Researcher: The site on this Nocardia pyridoxamine 5'-phosphate oxidase family protein mixes aromatic and aliphatic side chains with positive charges and exposed backbone. How does a nanobody cover the greasy parts while satisfying the polar ones?

The target sequence is: MPTSLPTKAVDAINSGLLAHLVTIDEDGAPYVRCVWTHAEADSLTIGSMSLDKRYIRNLQRDPRVSISYQSGVIDDHGLAEYLVAEGRAEVSESGGRVLLNRLGKAYIGPDADFLSDPAAGEGNVIRVRLTKVSGVGGWLH

The starting nanobody, numbered sequentially rather than by an antibody scheme, is: QLQLVESGGGLVQAGGSMRLSCAASRNIEDYAMGWHRQAPGKQRELVAKIVLGVSSYADSVKGRFTISRDNTKNTVYLQMNSLKVEDTAVYYCAARSIFTKKQYWGQGTQVTVSS

Predicted complex (target, then binder):
């Protein structure tokens, strides 16, 4: 399986697709939540202004994560396209505000500017380096 | 379905303070929360919002109003200090899902500032 995202997948994700992030809870159970993501060929990034979040505590304990998307495209058989990215997460305690401000334009709208003031702090970036990409649909080519 | 109920409005003298509360019917972690107001004969305007943990304010209220949220109580607050007669309005709590963009409104609470 490829360890990078094709350009079509990067573009689709960066248009503001809903991401479902899976992390591993303390007791080994899966924990799923929605997040905003930015895609590059070999990574997905998530921004957060706080480190005090369950998914962040989880990935600092066990860095394995999975992220899934639906493109919104329905094939000729009525089945939805989807993509699953698996990888390992690392946290950097900078760059999160800038990332979230950019993501706000993709997810909320181009006039979003609620995080432009540096006084809000640096924020955090969670970078998921991809180890596996799978799914269904033309965006995997 | 998300329901929002405002409380804490009433009559207050200019220069005084008042705290509004907005109780949500479920967890608000993934919502952009805000306060809007509508004075008689005017359009509804954004007063304050908190998005992804970051607060922002209309110029007319900066330094006087503070928005905050308590996710454990599913509640958003608006602390209003140094109130002016022009702050008189119906104040509405608003929530917008950061994922679906669906918007929800409360019924409003009246704030009247007397000179």
């Amino acid at each position: 399986m490829p360890t990078s995202l094709p350009t079509k997948a990067v573009d689709a994700i960066n248009s503001g697709l809903l991401a479902h992030l899976v992390t591993i809870d303390e007791d080994g159970a899966p924990y799923v939540r929605c997040v905003w993501t930015h895609a590059e060929a070999d990574s997905l990034t998530i921004g957060s202004m706080s480190l005090d979040k369950r998914y962040i505590r989880n990935l600092q304990r066990d860095p394995r994560v999975s992220i899934s998307y639906q493109s919104g495209v329905i094939d000729d058989h009525g089945l939805a396209e989807y993509l699953v990215a698996e990888g390992r997460a690392e946290v950097s305690e900078s760059g999160g505000r800038v990332l979230l401000n950019r993501l706000g334009k993709a997810y909320i709208g181009p006039d979003a500017d609620f995080l432009s003031d540096p006084a809000a702090g640096e924020g955090n970036v969670i970078r998921v380096r991809l180890t596996k990409v799978s799914g269904v649909g033309g965006w995997l080519h | 379905q998300l329901q929002l109920v405002e409380s804490g409005g009433g009559l207050v003298q200019a220069g005084g303070s008042m705290r509004l509360s907005c109780a949500a019917s479920r967890n608000i972690e993934d919502y952009a929360m805000g306060w809007h107001r509508q004075a008689p004969g005017k359009q509804r305007e954004l007063v304050a919002k908190i998005v992804l943990g970051v607060s922002s304010y209309a110029d007319s209220v900066k330094g006087r109003f503070t928005i905050s949220r308590d996710n454990t109580k599913n509640t958003v607050y608006l602390q209003m200090n140094s109130l002016k007669v022009e702050d008189t309005a119906v104040y509405y709590c608003a929530a917008r899902s950061i994922f679906t963009k669906k918007q929800y409104w409360g019924q409003g609470t009246q704030v009247t500032v007397s000179s």

Modeller: Every structure and outcome here is computed, and none is measured. At the start, the binder's E29 and D30 in CDR1 form salt bridges with target R33. In CDR2, V51, L52 and V54 cover the target's W36, L100, F114, L115 and A120. In CDR3, I98 and F99 sit around target W36, while K101 reaches target Y107 and I108.

Researcher: How would E29->W/L52->I change the binder's engagement with the target?

Modeller: It weakens predicted engagement. Tryptophan cannot keep the salt bridge to target R33, and isoleucine branches earlier than the leucine lying against target W36, L100 and F114. Either could matter, but the variant has no reliable pose to show which.

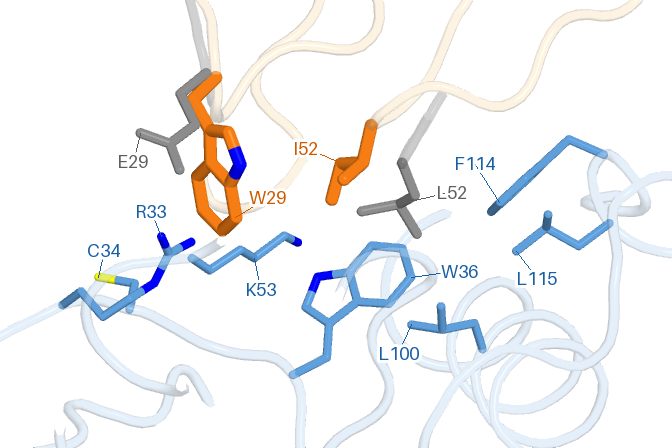
E29->W/L52->I is overlaid on the starting pose near target R33, W36, L100 and F114, with old side chains gray, new ones orange and target residues blue. Each close-up shows one of several predicted models, with close polar atoms joined by dashes; a bond that most other predictions lack is treated as absent in the text.

Researcher: Does the binder bind better with L52->I/V54->F?

Modeller: No, it is predicted to bind worse. The small valine touching target L115 and A120 becomes a bulky ring, which might crowd them. The new contacts are uncertain, and L52->I could equally be responsible.

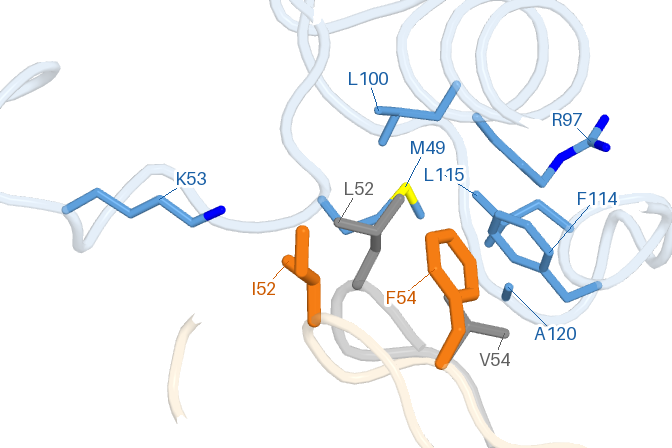
L52->I/V54->F is overlaid on the starting pose near target L100, F114, L115 and A120.

Researcher: Does the V54->S/K101->R design hold on as well as before?

Modeller: No, it is expected to hold less well, and cannot be placed with confidence. Serine offers target L115 and A120 less hydrophobic surface, while arginine may not reproduce lysine's hydrogen bonds to the backbone of target Y107 and I108. The start remains the working design.

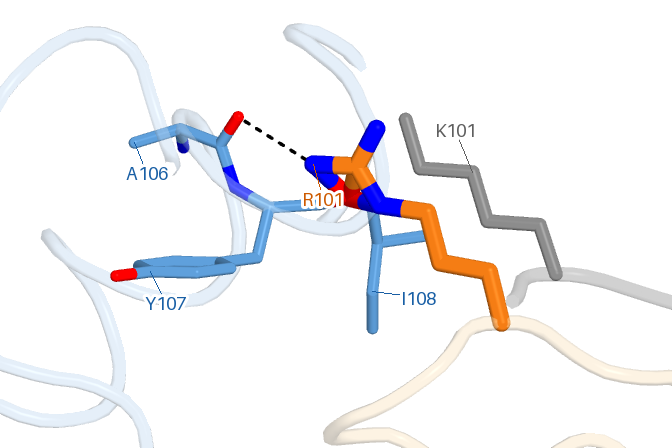
K101->R is shown beside target A106, Y107 and I108.

Researcher: Does binding get worse or better with R96->L/I98->L?

Modeller: Better, according to the prediction, and both mutations enter the working design. Binder R96 only grazes target I108, and its replacement has no stable contact here. Binder L98 keeps isoleucine's packing and backbone hydrogen bond with target W36. Meanwhile, binder L52 loses target F114, and K101 loses its bond to target Y107. The contacts don't explain the gain, though shedding a poorly paired charge could help.

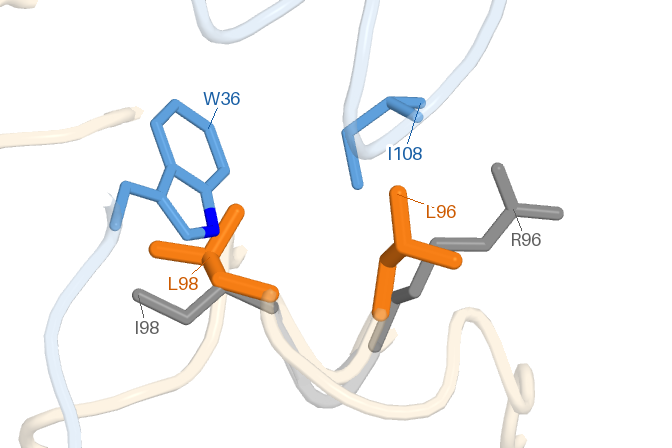
R96->L/I98->L is shown with target W36 and I108.

Researcher: How's binding affected by L52->F?

Modeller: Positively, in the model. In the working design, leucine touches target W36 and L115. Phenylalanine keeps both and adds M49, L100 and F114, so the broader ring plausibly fills this hydrophobic patch more fully. Binder E29 also gains a salt bridge to target K53. The mutation is carried forward.

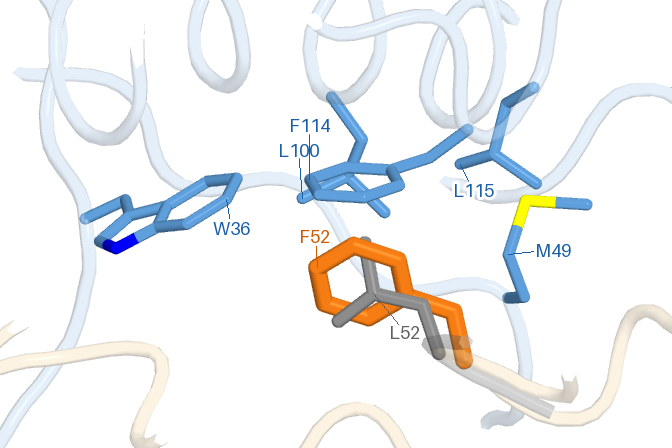
L52->F is shown among target W36, M49, L100, F114 and L115.

Researcher: What's the likely effect of S97->M/K101->I?

Modeller: A large predicted loss in binding. Binder S97 brushes target I108, whereas methionine finds no lasting partner. Isoleucine at 101 keeps lysine's contact with target I108 and adds Y107, so lost packing hardly accounts for the result. Making two polar residues greasy might disturb CDR3.

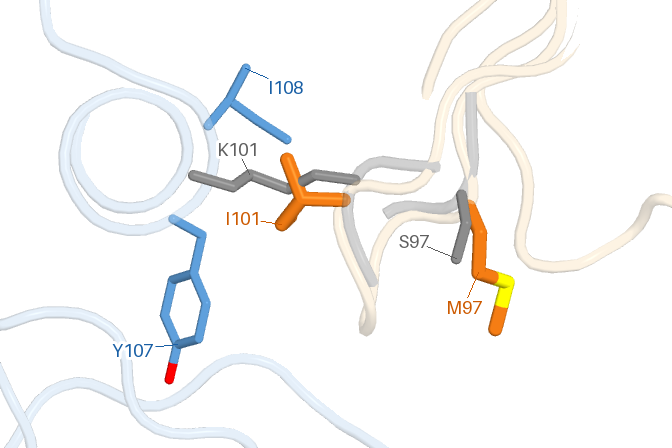
S97->M/K101->I is shown beside target Y107 and I108.

Researcher: How would V51->L change engagement?

Modeller: It sharply weakens modelled engagement. Both side chains rest against target F114, so the contacts give no explanation. Since this mutation comes alone, I infer that the position suits valine's compact, beta-branched shape, and that hydrophobicity is not enough.

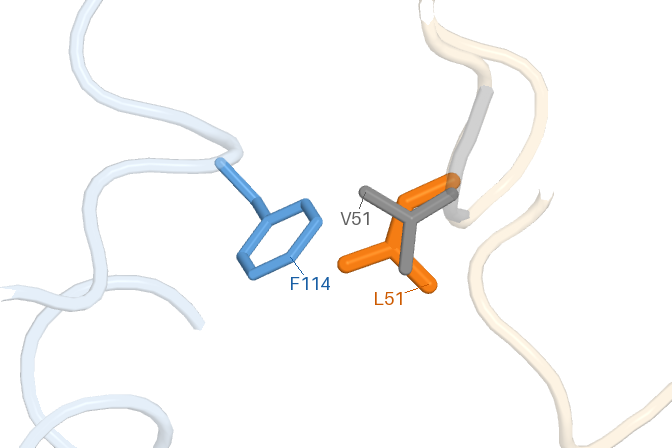
V51->L is shown against target F114.

Researcher: Does the binder bind better with K49->R/F52->E?

Modeller: Yes, predicted binding improves, and this becomes the working design. Binder K49 only skims target D113 and F114, but arginine hydrogen-bonds to the D113 backbone and lies against F114, as suits its flat, donor-rich tip. Glutamate at 52 gives up target W36, F114 and L115 while still touching M49 and L100. It adds a hydrogen bond to the target's M49 backbone and a salt bridge to K53, which binder E29 relinquishes. This comparison alone cannot divide the credit.

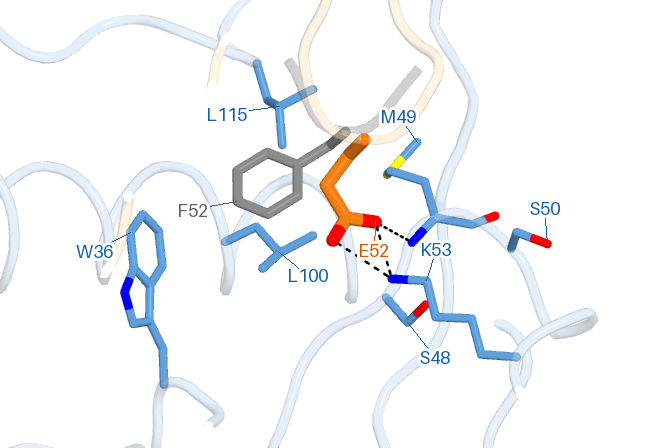
F52->E is shown with target W36, M49, K53, L100 and L115.

Researcher: Does D30->L/L98->M hold onto the target as well as before?

Modeller: No, its computed hold is far weaker. Leucine at 30 loses the salt bridge to target R33 and scarcely reaches R33 or C34. Methionine at 98 preserves the packing and backbone bond with target W36. The lost charge pair is the more visible suspect, although methionine's flexibility may also cost something.

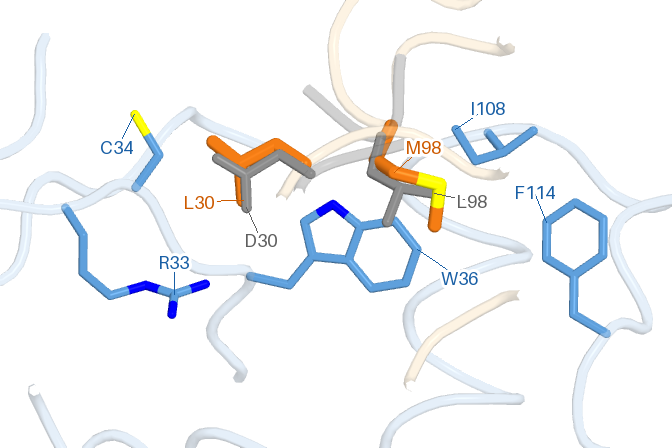
D30->L/L98->M is shown with target R33, C34 and W36.

Researcher: Does binding get worse or better with E52->F?

Modeller: Most likely neither, as the prediction is about the same, so the working design keeps E52. Phenylalanine trades the polar bonds with target M49 and K53 for packing against W36, L100 and L115, and binder L98 picks up target F114. This patch apparently accepts either chemistry. The design also differs from the earlier F52 working design only by K49->R, which suggests that arginine supplies much of the paired mutations' gain.

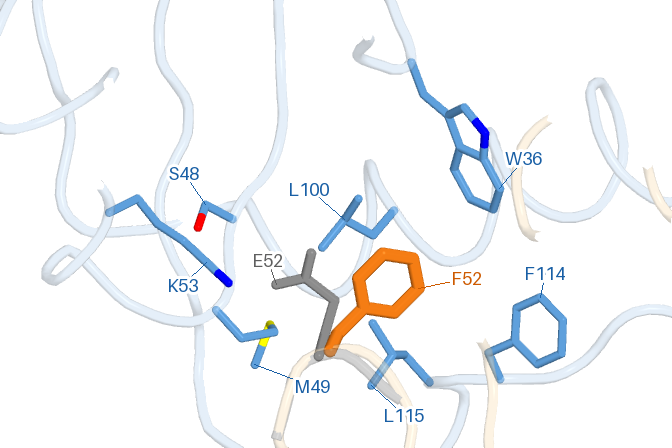
E52->F is shown among target W36, M49, K53, L100 and L115.

Researcher: How's binding affected by E29->D?

Modeller: It isn't, really, in the prediction. The shorter acid loses the salt bridge to target R33 and finds no other regular partner. That bridge seems dispensable, perhaps because binder D30 pairs with the same arginine. The working design retains E29.

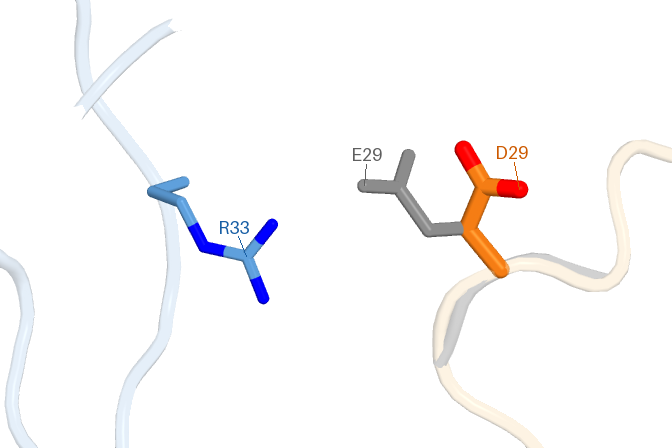
E29->D is shown beside target R33.

Researcher: What's the likely effect of D30->Y?

Modeller: A loss in binding is expected. Tyrosine replaces the salt bridge to target R33 with a hydrogen bond to the backbone of target C34. With no other mutation involved, this suggests that a neutral bond does not repay the lost charge pairing.

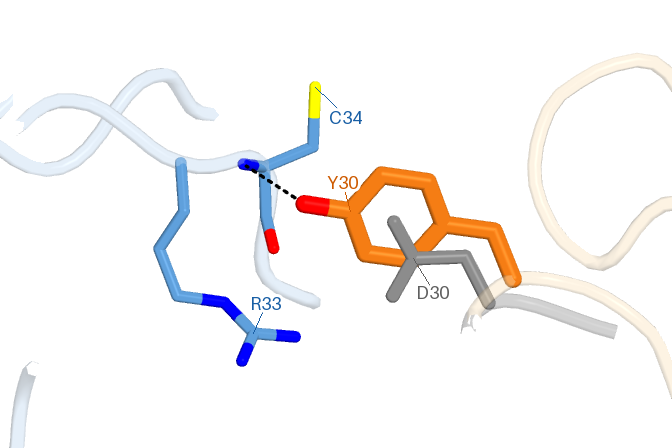
D30->Y is shown with target R33 and C34.

Researcher: How would L98->D/F99->M change engagement?

Modeller: It greatly weakens predicted engagement, leaving no trustworthy pose. In the working design, L98 lies on target W36, and F99 nestles among target L18, C34, V35 and W36. Aspartate would bring a charge onto that nonpolar surface, and methionine would remove the rigid ring. Either or both could be costly.

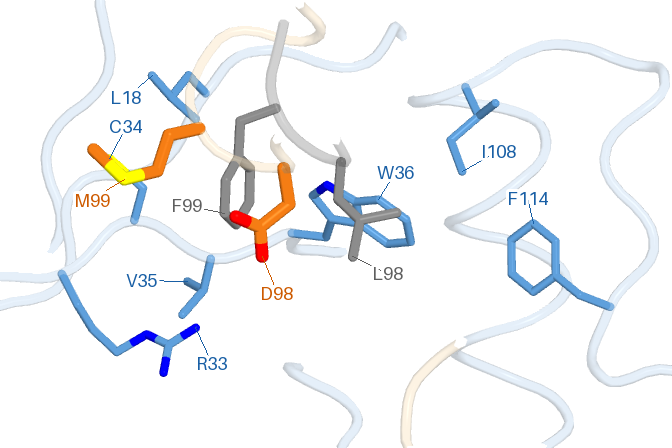
L98->D/F99->M is shown with target L18, C34, V35 and W36.

Researcher: Does the binder bind better with R49->L/F99->Y?

Modeller: No, it is predicted to bind far worse, and its placement is unresolved. Leucine's side chain cannot make arginine's hydrogen bond to target D113. Tyrosine adds a hydroxyl that might be buried without a partner near target L18 and V35. Neither effect is isolated.

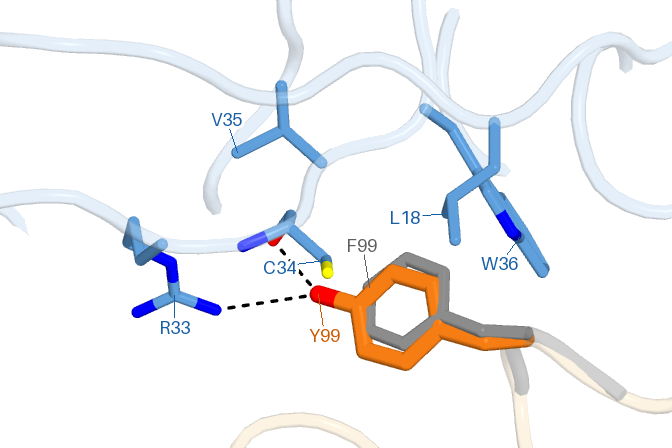
F99->Y is shown among target L18, C34, V35 and W36.

Researcher: Does E52->K/L98->D still hold on as well?

Modeller: No, the modelled hold is much poorer, with no dependable pose. Lysine would put a positive charge where glutamate pairs with target K53, and aspartate again replaces the leucine on target W36. The other design containing L98->D also fares very poorly, so the charge reversal cannot be singled out.

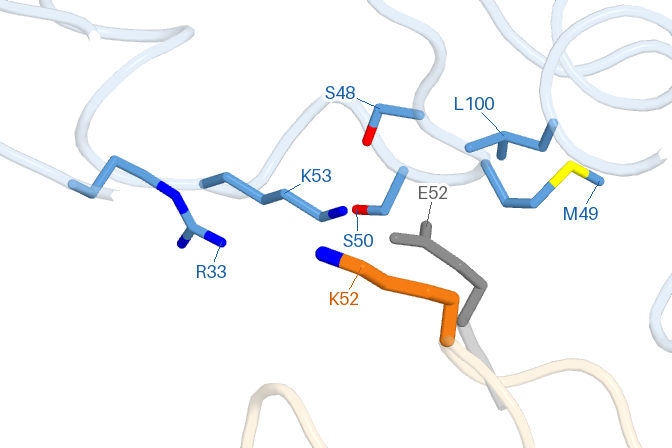
E52->K is overlaid on the working design's pose near target M49, K53 and L100.

Researcher: Which design comes out best overall?

Modeller: The one carrying K49->R/L52->E/R96->L/I98->L. It is predicted to bind far better than the start, with a confidently modelled interface in which binder L96 now rests against target I108.

Its sequence is: QLQLVESGGGLVQAGGSMRLSCAASRNIEDYAMGWHRQAPGKQRELVARIVEGVSSYADSVKGRFTISRDNTKNTVYLQMNSLKVEDTAVYYCAALSLFTKKQYWGQGTQVTVSS

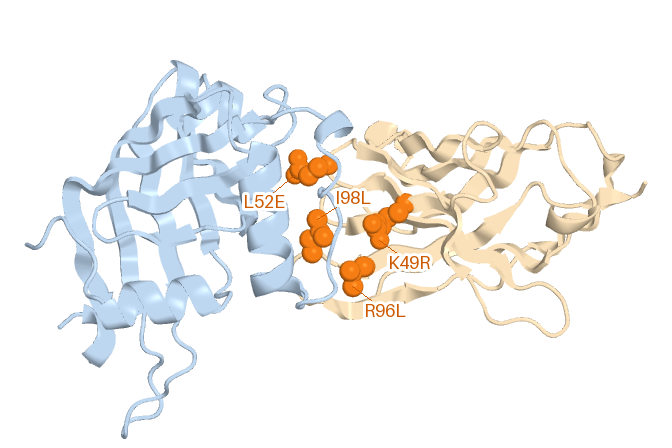
The whole final complex shows the target in pale blue and the binder in pale orange, with side chains that differ from the start as orange spheres.

Researcher: What does this target want from a binder?

Modeller: The predictions favor a hydrophobic center with well-placed polar partners around it. In CDR3, L98 and F99 cover the target's W36 patch, while L96 and K101 meet target I108. In CDR1, an acid at 30 for target R33 appears to matter more than the bridge from 29.

In CDR2, they favor arginine at 49 for target D113 and F114, and compact valine at 51. Valine also stays at 54, though its replacements appear only in pairs. Position 52 accepts either phenylalanine for packing or glutamate for target K53 and the M49 backbone.

They argue against leucine at binder position 51 and against removing the acid at 30. More tentatively, because the mutations come paired, they disfavor aspartate at 98, replacing F99, isoleucine or lysine at 52, and making 97 and 101 hydrophobic together.